Client: A phenylalanine on a helix stands out in a binding site made mostly of strands and loops. It belongs to my target, a DUF306 domain-containing protein from Gammaproteobacteria, and I have a 63-residue minibinder to start from.

Target: MNKFLISMLFAVVSISLAYAKNVAPQFSDYPVKAVYTGKTAKLDLSDPSANMFRTRLRDALTQKPDFAGEYVTTMWGCGGGCRVYSFVNKRTGQLLADGFGGEERTEDVIATRPNSRLLVTQEEHMDQNYTVDKVTTRFYVLEKNRFKLLKTITQPTSKTQ

Starting binder: MSISEEMMREVKEALERKGFKDVDVYPSGADDPAIASVRIRGRDYVAIIYKDEVILAPIRRRR

A model of the two together, with the target as the first chain:
Amino acid sequence: MNKFLISMLFAVVSISLAYAKNVAPQFSDYPVKAVYTGKTAKLDLSDPSANMFRTRLRDALTQKPDFAGEYVTTMWGCGGGCRVYSFVNKRTGQLLADGFGGEERTEDVIATRPNSRLLVTQEEHMDQNYTVDKVTTRFYVLEKNRFKLLKTITQPTSKTQ
Amino acid sequence: MSISEEMMREVKEALERKGFKDVDVYPSGADDPAIASVRIRGRDYVAIIYKDEVILAPIRRRR
């Protein structure tokens, strides 16, 4: 993961809200049994995408899991501001077949937890003047090696009011 | 149902206790209380609200 991109994208701020209600899907509701701490597998090159991006994926495998117990989240550019998000398994060396991003997908992964199958994304929508006018937040759960959409929230930006 | 005024005030106060300056919290315009809009030192964020944390995702301009 590029340190520059990580430091500029989003923040998680620990606070205490005494009366929080009707909150988003909870990371703790989608636990994993344990976060993997064993020996890191060699990258499985049988997937053409894993072979194509093997340098980035091997580098990702040196990092601690950050998603769903055994996965490291990776991101790479695909031209013109395009980003691809993929997940490599430290136990098996396998690239998860599902992911986010690509030329027709402007969805960014903004939150994961090592001990949870919940994942949060955000997508900015532009008007005809290339000004962001809406933002969509989506919550997914990883089930059976695919992401299942749990909740979508779309909001206008402050300028549309 | 949008976020309540009480919750927005609580979020603002909590962020201020963490040292954030010039914090404004206001309704997102979405029909969901899990999300608010937050402005900190003139920069806009989507705030995803949990009991023990807030995820602040900056609203980025065009590329």
């Amino acid at each position: 993961m590029n340190k520059f991109l990580i430091s500029m994208l989003f923040a998680v701020v620990s606070i205490s809200l005494a009366y929080a209600k009707n909150v988003a899907p909870q990371f703790s509701d989608y636990p994993v049994k344990a976060v993997y701490t064993g020996k890191t597998a060699k990258l499985d090159l049988s997937d053409p995408s894993a072979n194509m991006f093997r340098t980035r994926l091997r580098d990702a495998l040196t990092q601690k899991p950050d998603f769903a117990g055994e996965y490291v989240t990776t991101m790479w550019g695909c031209g013109g501001g395009c980003r691809v998000y993929s997940f490599v398994n430290k136990r098996t060396g396998q690239l998860l077949a599902d992911g986010f991003g690509g030329e027709e997908r402007t969805e960014d992964v903004i939150a994961t937890r090592p001990n949870s199958r919940l994942l949060v994304t955000q997508e900015e929508h532009m008007d005809q003047n290339y000004t962001v006018d809406k933002v969509t937040t989506r919550f997914y759960v990883l089930e059976k090696n695919r992401f299942k959409l749990l909740k979508t929230i779309t909001q206008p930006t402050s300028k549309t009011q | 149902m949008s976020i309540s005024e009480e919750m927005m005030r609580e979020v603002k106060e909590a962020l201020e206790r963490k040292g954030f300056k010039d914090v404004d919290v206001y309704p997102s315009g979405a029909d969901d209380p899990a999300i608010a809009s937050v402005r900190i030192r003139g920069r806009d964020y989507v705030a995803i609200i949990y009991k023990d944390e807030v995820i602040l995702a900056p609203i980025r301009r065009r590329r």

Consultant: That is the target's Phe27. The structures and binding effects here are all computed from modelled interfaces, not measured.

Client: Is the variant with E10H and A34P predicted to show enhanced affinity over the starting design?

Consultant: No, greatly diminished. The binder's helical Glu10 touches target Leu17 and hydrogen-bonds to the backbone of Ala18, while its loop residue Ala34 rests against target Ala24. The variant has no reliable placement. Histidine may miss that bond, or proline may constrain the loop, but the two effects can't be separated.

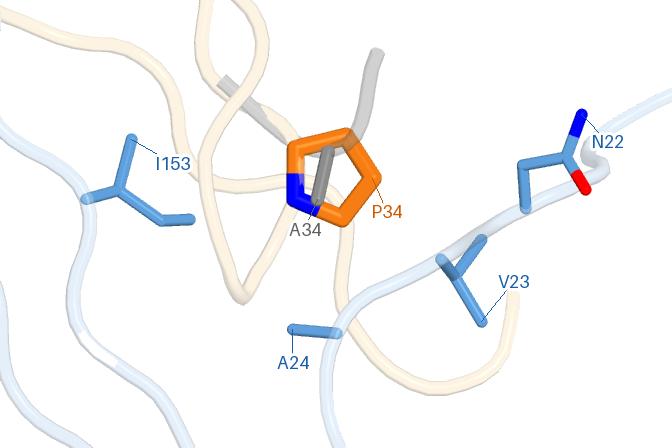
A34P near target Asn22, Val23, Ala24 and Ile153, with the variant overlaid on the earlier pose; old side chains are gray, new ones orange and target residues blue. The close-ups each come from a single predicted structure, whose polar contacts are dashed; the description keeps to bonds found in a majority of the models.

Client: Weaker or stronger in the predictions: the binder with Y50G and D52L?

Consultant: Much weaker, with no dependable binding mode. The binder's Tyr50, in a loop, lies against target Ala24, Gln26 and Phe27 and hydrogen-bonds to the Pro25 backbone. Its Asp52 pairs backbones with target Ile15. Glycine strips away the side chain covering Phe27, and leucine may suit the turn poorly; either could be responsible.

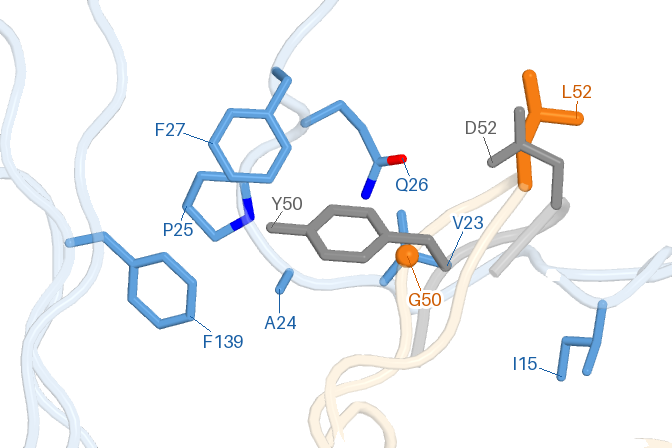
Y50G and D52L, with target Ile15, Ala24, Pro25, Gln26 and Phe27.

Client: Would you expect M7D with A30L to loosen the binder's hold?

Consultant: Yes, the predicted hold loosens. The binder's helical Met7 meets target Leu17, Tyr19 and Ala20, and its loop residue Ala30 meets target Gln155. Neither replacement keeps a lasting contact, the binder moves, and its helix loses further contacts with target Leu17 and Ile15. A charged aspartate plausibly suits that greasy patch badly, though Leu30 may contribute.

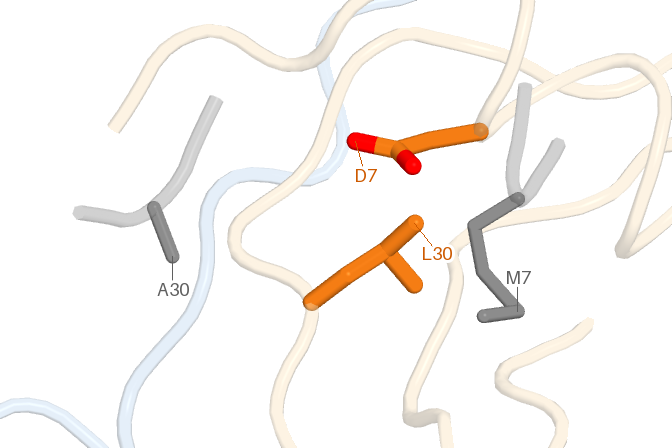
M7D and A30L, with the old binder overlaid on the new pose and no target residue near enough to draw.

Client: Is predicted binding diminished in the variant with E53V and R63L?

Consultant: Yes, severely, and the complex is left uncertain. Glu53, on the binder's fourth strand, touches target Val12 and forms a salt bridge with target Arg113, which valine cannot do. The binder's terminal Arg63 only grazes target Met126, so I suspect the lost bridge, without a single mutation to confirm it.

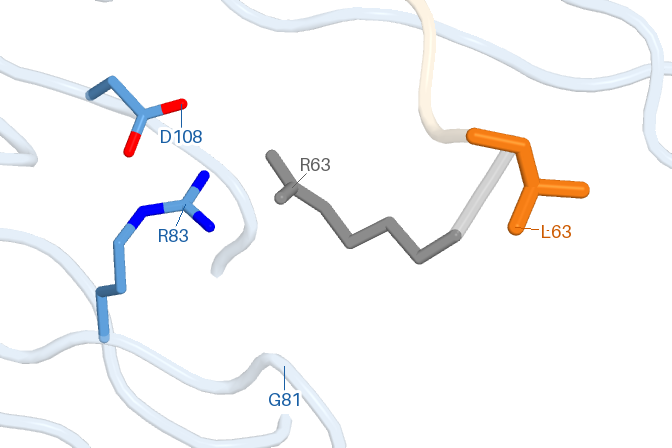
R63L near target Gly81, Arg83 and Asp108, with the variant overlaid on the earlier pose.

Client: Can the R61G variant out-bind the starting design in the model?

Consultant: Yes, it can, and it becomes the working design. Arg61, in the binder's tail, only brushes target Glu124 and Val132, whereas Gly61 hydrogen-bonds to Glu124 through its backbone. Glycine's flexibility probably lets the main chain reach a partner that the long side chain was making little use of.

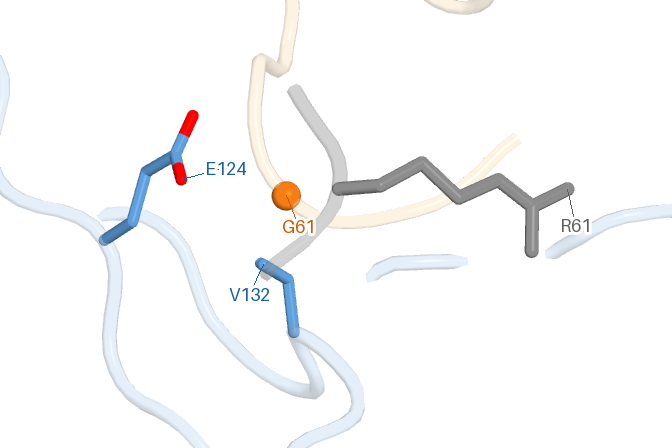
R61G beside target Glu124 and Val132.

Client: Does D52N strengthen the predicted binding?

Consultant: No, it gets far weaker. The backbone pairing of binder residue 52 with target Ile15 disappears, and the binder's helix loses contacts with target Leu17, Ala18 and Tyr19. Asparagine has the same backbone and nearly the same shape, so the effect seems indirect, perhaps through how the turn sits in this design.

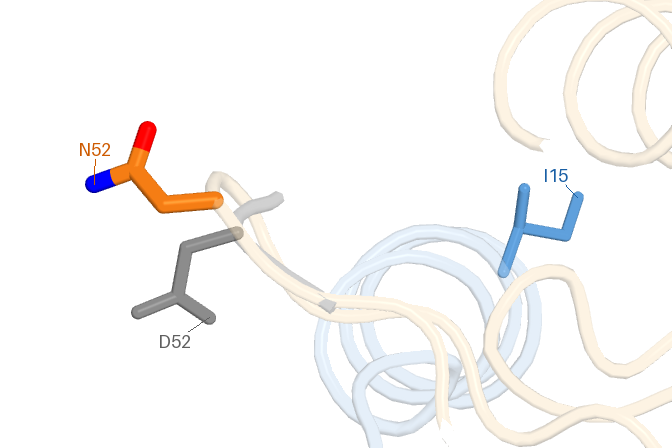
D52N beside target Ile15.

Client: Is the D32E variant expected to show enhanced affinity over the working design?

Consultant: No, diminished. The binder's loop residue Asp32 makes a salt bridge with target Lys151 and touches Ile153. Glutamate keeps only the Ile153 contact, and binder Ser28 and Ala30 leave target Gln155, although new contacts form elsewhere. The charge is unchanged, so the extra length probably misplaces the carboxylate.

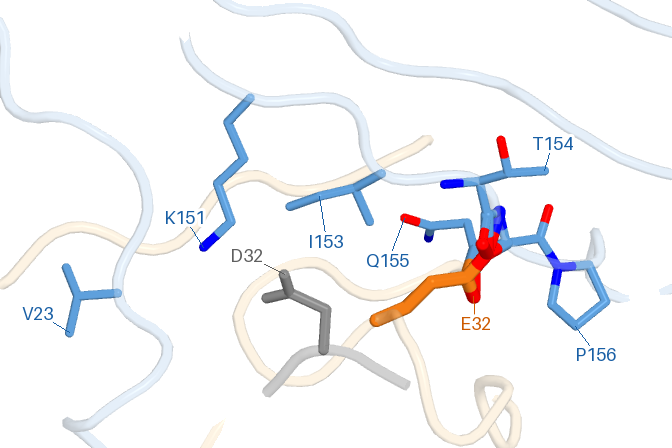
D32E with target Lys151, Ile153 and Gln155 among its neighbours.

Client: Weaker or stronger, as modelled: the binder with V54I?

Consultant: Neither, so valine stays. On the binder's fourth strand, both residues pair backbones with target Val13 and touch Ile15. Isoleucine also reaches target Leu17, while binder Ala34 loses target Ala24. Both side chains are branched and comfortable in strands, which may explain the tolerance.

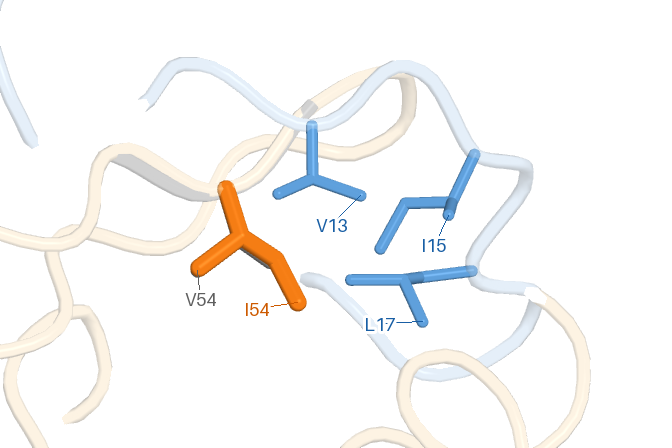
V54I with target Val13, Ile15 and Leu17.

Client: Would you expect E6Y with D52L to loosen the hold?

Consultant: Yes, the predicted hold loosens drastically, and no convincing arrangement emerges. The binder's helical Glu6 touches and hydrogen-bonds to target Tyr19, and its Asp52 pairs with the target's Ile15 backbone. Both variants containing Leu52 fare badly, which casts suspicion on it, but each carries another mutation.

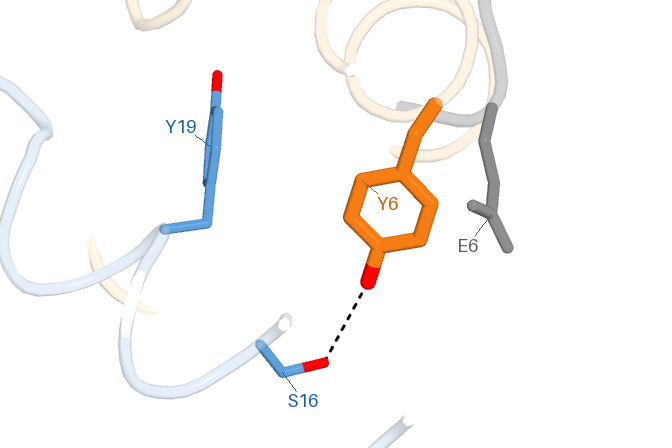
E6Y near target Ser16 and Tyr19.

Client: Is modelled binding diminished in the variant with K21R and Y50M?

Consultant: No, it is enhanced, and both mutations join the working design. The binder's loop position 21 makes no consistent contact with either side chain. Met50 keeps target Gln26 and Phe27 but gives up tyrosine's contacts with Asn22, Ala24 and Pro25. Binder Lys51 gains a backbone hydrogen bond to target Gln26, while the helix loses contacts around target Leu17. Flexible methionine may cover Phe27 while letting the loop settle, though Arg21 could also matter.

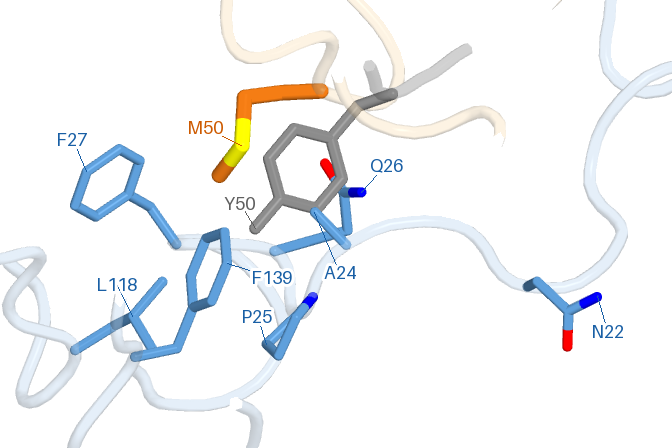
Y50M with target Asn22, Ala24, Pro25, Gln26 and Phe27.

Client: Can the variant with A14W and I48S out-bind the working design in the predictions?

Consultant: No, it falls short. The binder's helical position 14 has no persistent target contact before or after. Ile48, on its third strand, nestles against target Thr137 and Phe139, which serine scarcely reaches, and the binder repositions. Losing that hydrophobic bulk is a likely cost, though tryptophan could disturb the binder itself.

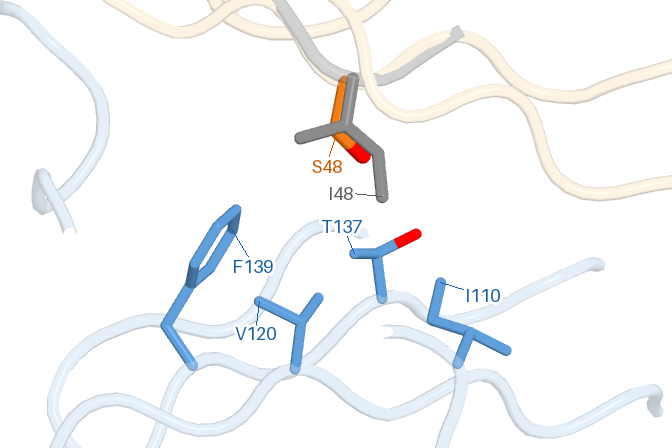
I48S with target Ile110, Val120, Thr137 and Phe139.

Client: Does S28M with V54Y strengthen the computed binding?

Consultant: No, it gets much weaker. The binder's loop residue Ser28 sits against target Gln155, which methionine only skims. Its Val54 by now lightly touches target Ala11 and Val13, and tyrosine loses even that. A large ring may not fit where valine and isoleucine do, but these modest contact changes don't explain so large a drop.

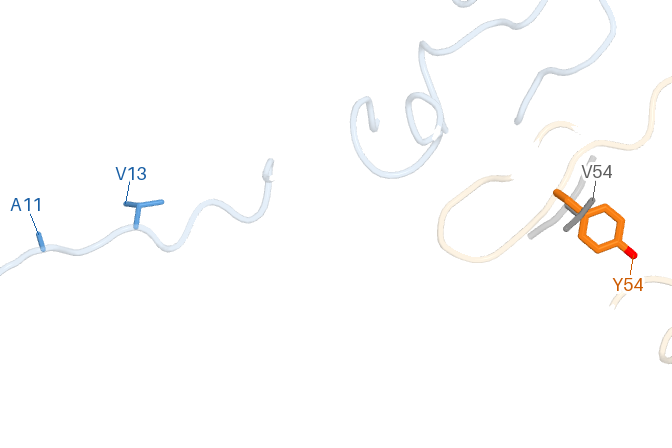
V54Y near target Ala11 and Val13.

Client: Is the variant with A14I and I35V predicted to show enhanced affinity?

Consultant: No, comparable, so neither is kept. Binder position 14 again makes no regular contact. On the binder's second strand, Val35 retains isoleucine's contact with target Ile153 and adds Gln155 as the binder adjusts its position. A slightly smaller hydrophobic side chain appears adequate here.

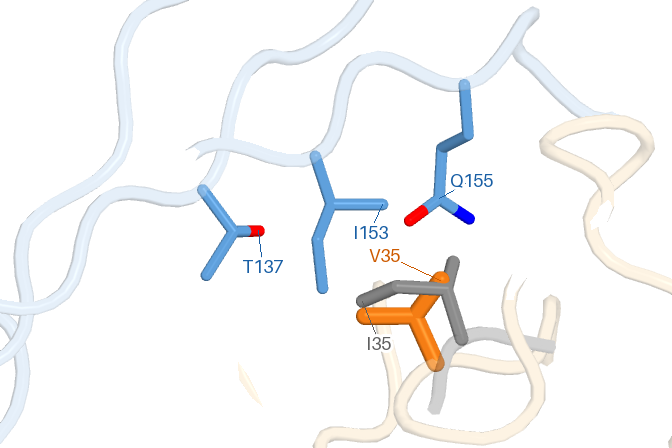
I35V with target Thr137, Ile153 and Gln155.

Client: Weaker or stronger, by prediction: the binder with V46T and D52N?

Consultant: Stronger, and both enter the working design. On the binder's third strand, Val46 touches target Val135 and Gln155; threonine, similar in shape but bearing a hydroxyl, instead hydrogen-bonds to target Gln122. Binder Asp52 has lost its contact by this stage, and Asn52 pairs backbones with target Leu17. Binder Ile49 also pairs with target Ala24, though binder Ser37 loses its bond to target Gln155. D52N alone was very costly earlier, so its effect seems to depend on its surroundings, and neither mutation can take sole credit.

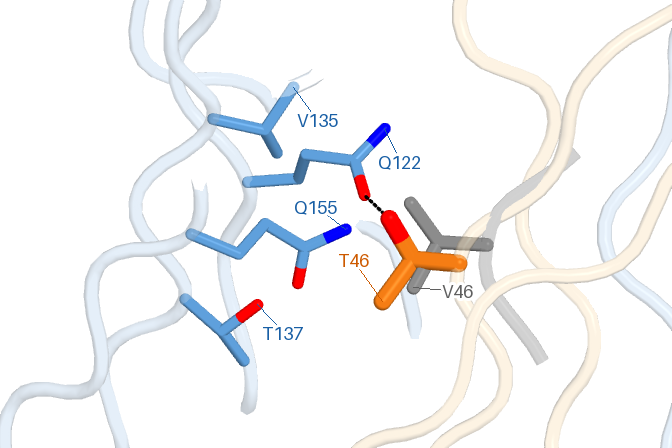
V46T with target Gln122, Val135, Thr137 and Gln155.

Client: Would you expect K51I with R60N to loosen the hold?

Consultant: Yes, the modelled hold loosens sharply, leaving no trustworthy placement. The binder's loop residue Lys51 lies along target Tyr19, with its backbone bonded to Ala20 and Gln26. In the binder's tail, Arg60 forms a salt bridge with target Asp108, despite the nearby positive Arg83, and a backbone bond to Glu124. Asparagine forfeits the bridge and isoleucine may distort the loop; either might account for it.

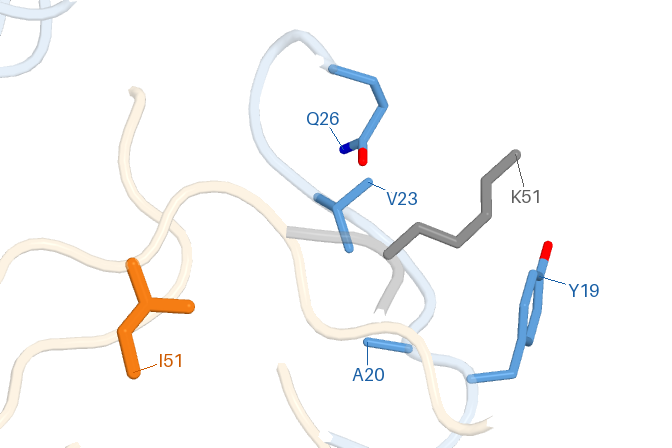
K51I near target Tyr19, Ala20, Val23 and Gln26, with the variant overlaid on the earlier pose.

Client: Is predicted binding diminished in the variant with S28I and R63Y?

Consultant: Yes, greatly. Binder Ile28 loses serine's contact with target Gln155, and Tyr63 makes only a glancing contact with target Met126, where arginine had none. The binder moves, losing contacts with target Ile15, Tyr19 and Ala20. Both larger replacements for Ser28 appear in poor variants, hinting at limited room, though neither comes alone.

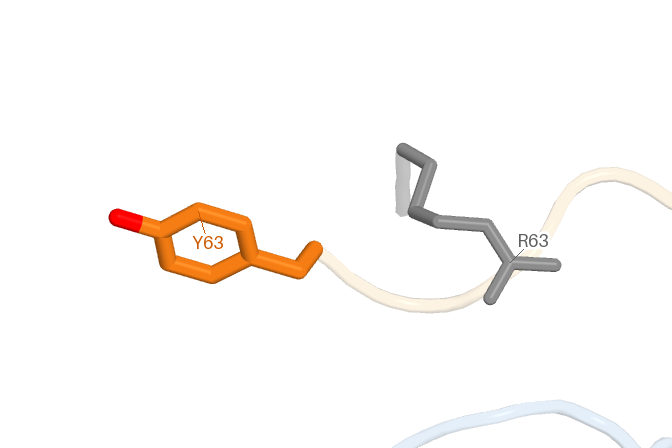
S28I and R63Y, with the old binder overlaid on the new pose and no target residue within drawing range.

Client: Can the A57R variant out-bind the working design, as computed?

Consultant: No, it falls far short. Ala57, on the binder's fourth strand, touches target Ile110. Arginine keeps that, reaches target Phe10 and Glu124, bridges to Asp108 and hydrogen-bonds to Gln122. But it also approaches the like-charged target Arg83, the binder is displaced, and binder Thr46 loses its bond to Gln122. Crowding and repulsion probably outweigh the added contacts.

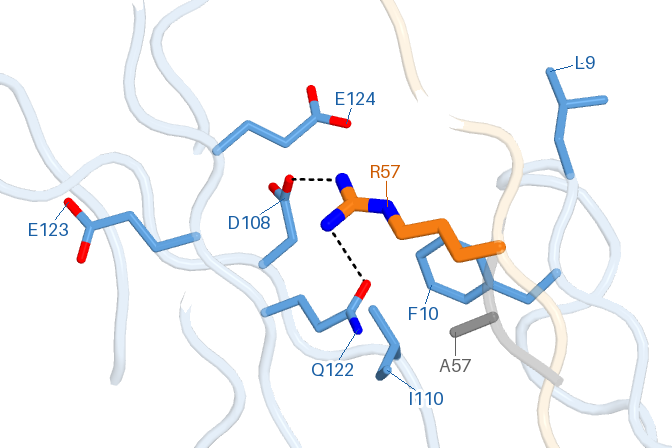
A57R with target Phe10, Asp108, Ile110, Gln122 and Glu124.

Client: Does L56G strengthen the predicted binding?

Consultant: No, it gets weaker. Leu56, on that same binder strand, both pairs backbones with target Val13 and leans on it. Glycine pairs with target Leu9 instead, and contacts with target Ile15, Tyr19 and Asn22 are lost as the binder moves. Leucine probably helps hold the strands in register.

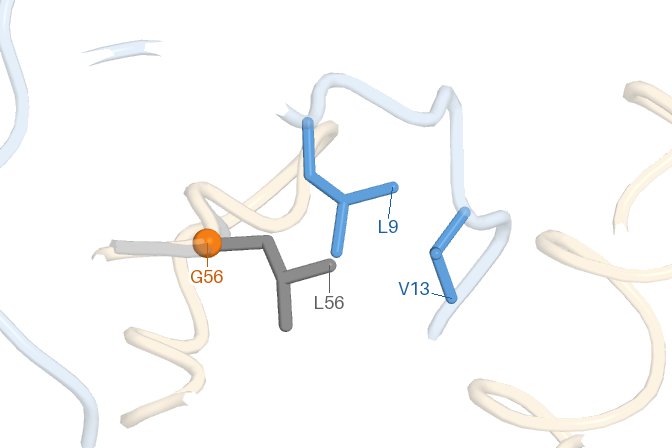
L56G with target Leu9 and Val13.

Client: Which design comes out best overall?

Consultant: The one carrying K21R, V46T, Y50M, D52N and R61G. It is predicted to bind far better than the start, with a confidently modelled interface.

Final binder: MSISEEMMREVKEALERKGFRDVDVYPSGADDPAIASVRIRGRDYTAIIMKNEVILAPIRGRR

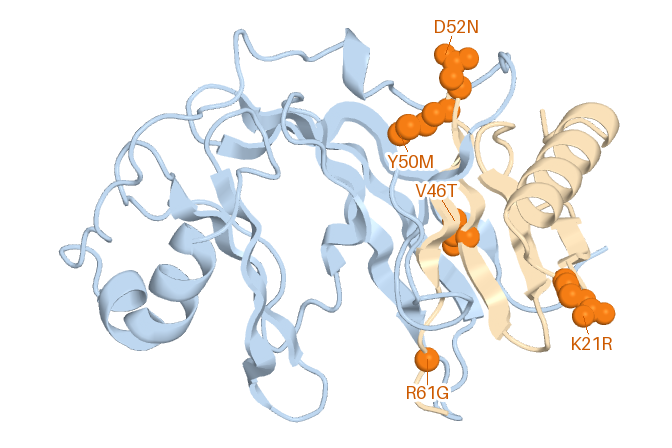
The final complex, with the target pale blue, the binder pale orange and the side chains that differ from the start as orange spheres.

Client: What does this target want from a binder?

Consultant: The predictions favor a binder edge, from Asn52 to Leu56, that pairs backbones with target Leu17, Ile15 and Val13, with valine or isoleucine at 54 and leucine at 56. They favor hydrophobic side chains at binder 35, 48 and 50, facing target Ile153, Phe139 and Phe27, and Met7 beside target Ala20.

Around these, the best model has binder Asp32, Glu53 and Arg60 bridging to target Lys151, Arg113 and Asp108, respectively. Binder Thr46 bonds to target Gln122, and flexible Gly61 offers its backbone to target Glu124.

The predictions argue against lengthening Asp32, putting arginine at 57 or glycine at 56. Less certainly, since those mutations come in pairs, they disfavor bulk at 28, leucine at 52, tyrosine at 54, tiny side chains at 48 or 50, and removing the charges at 53 or 60.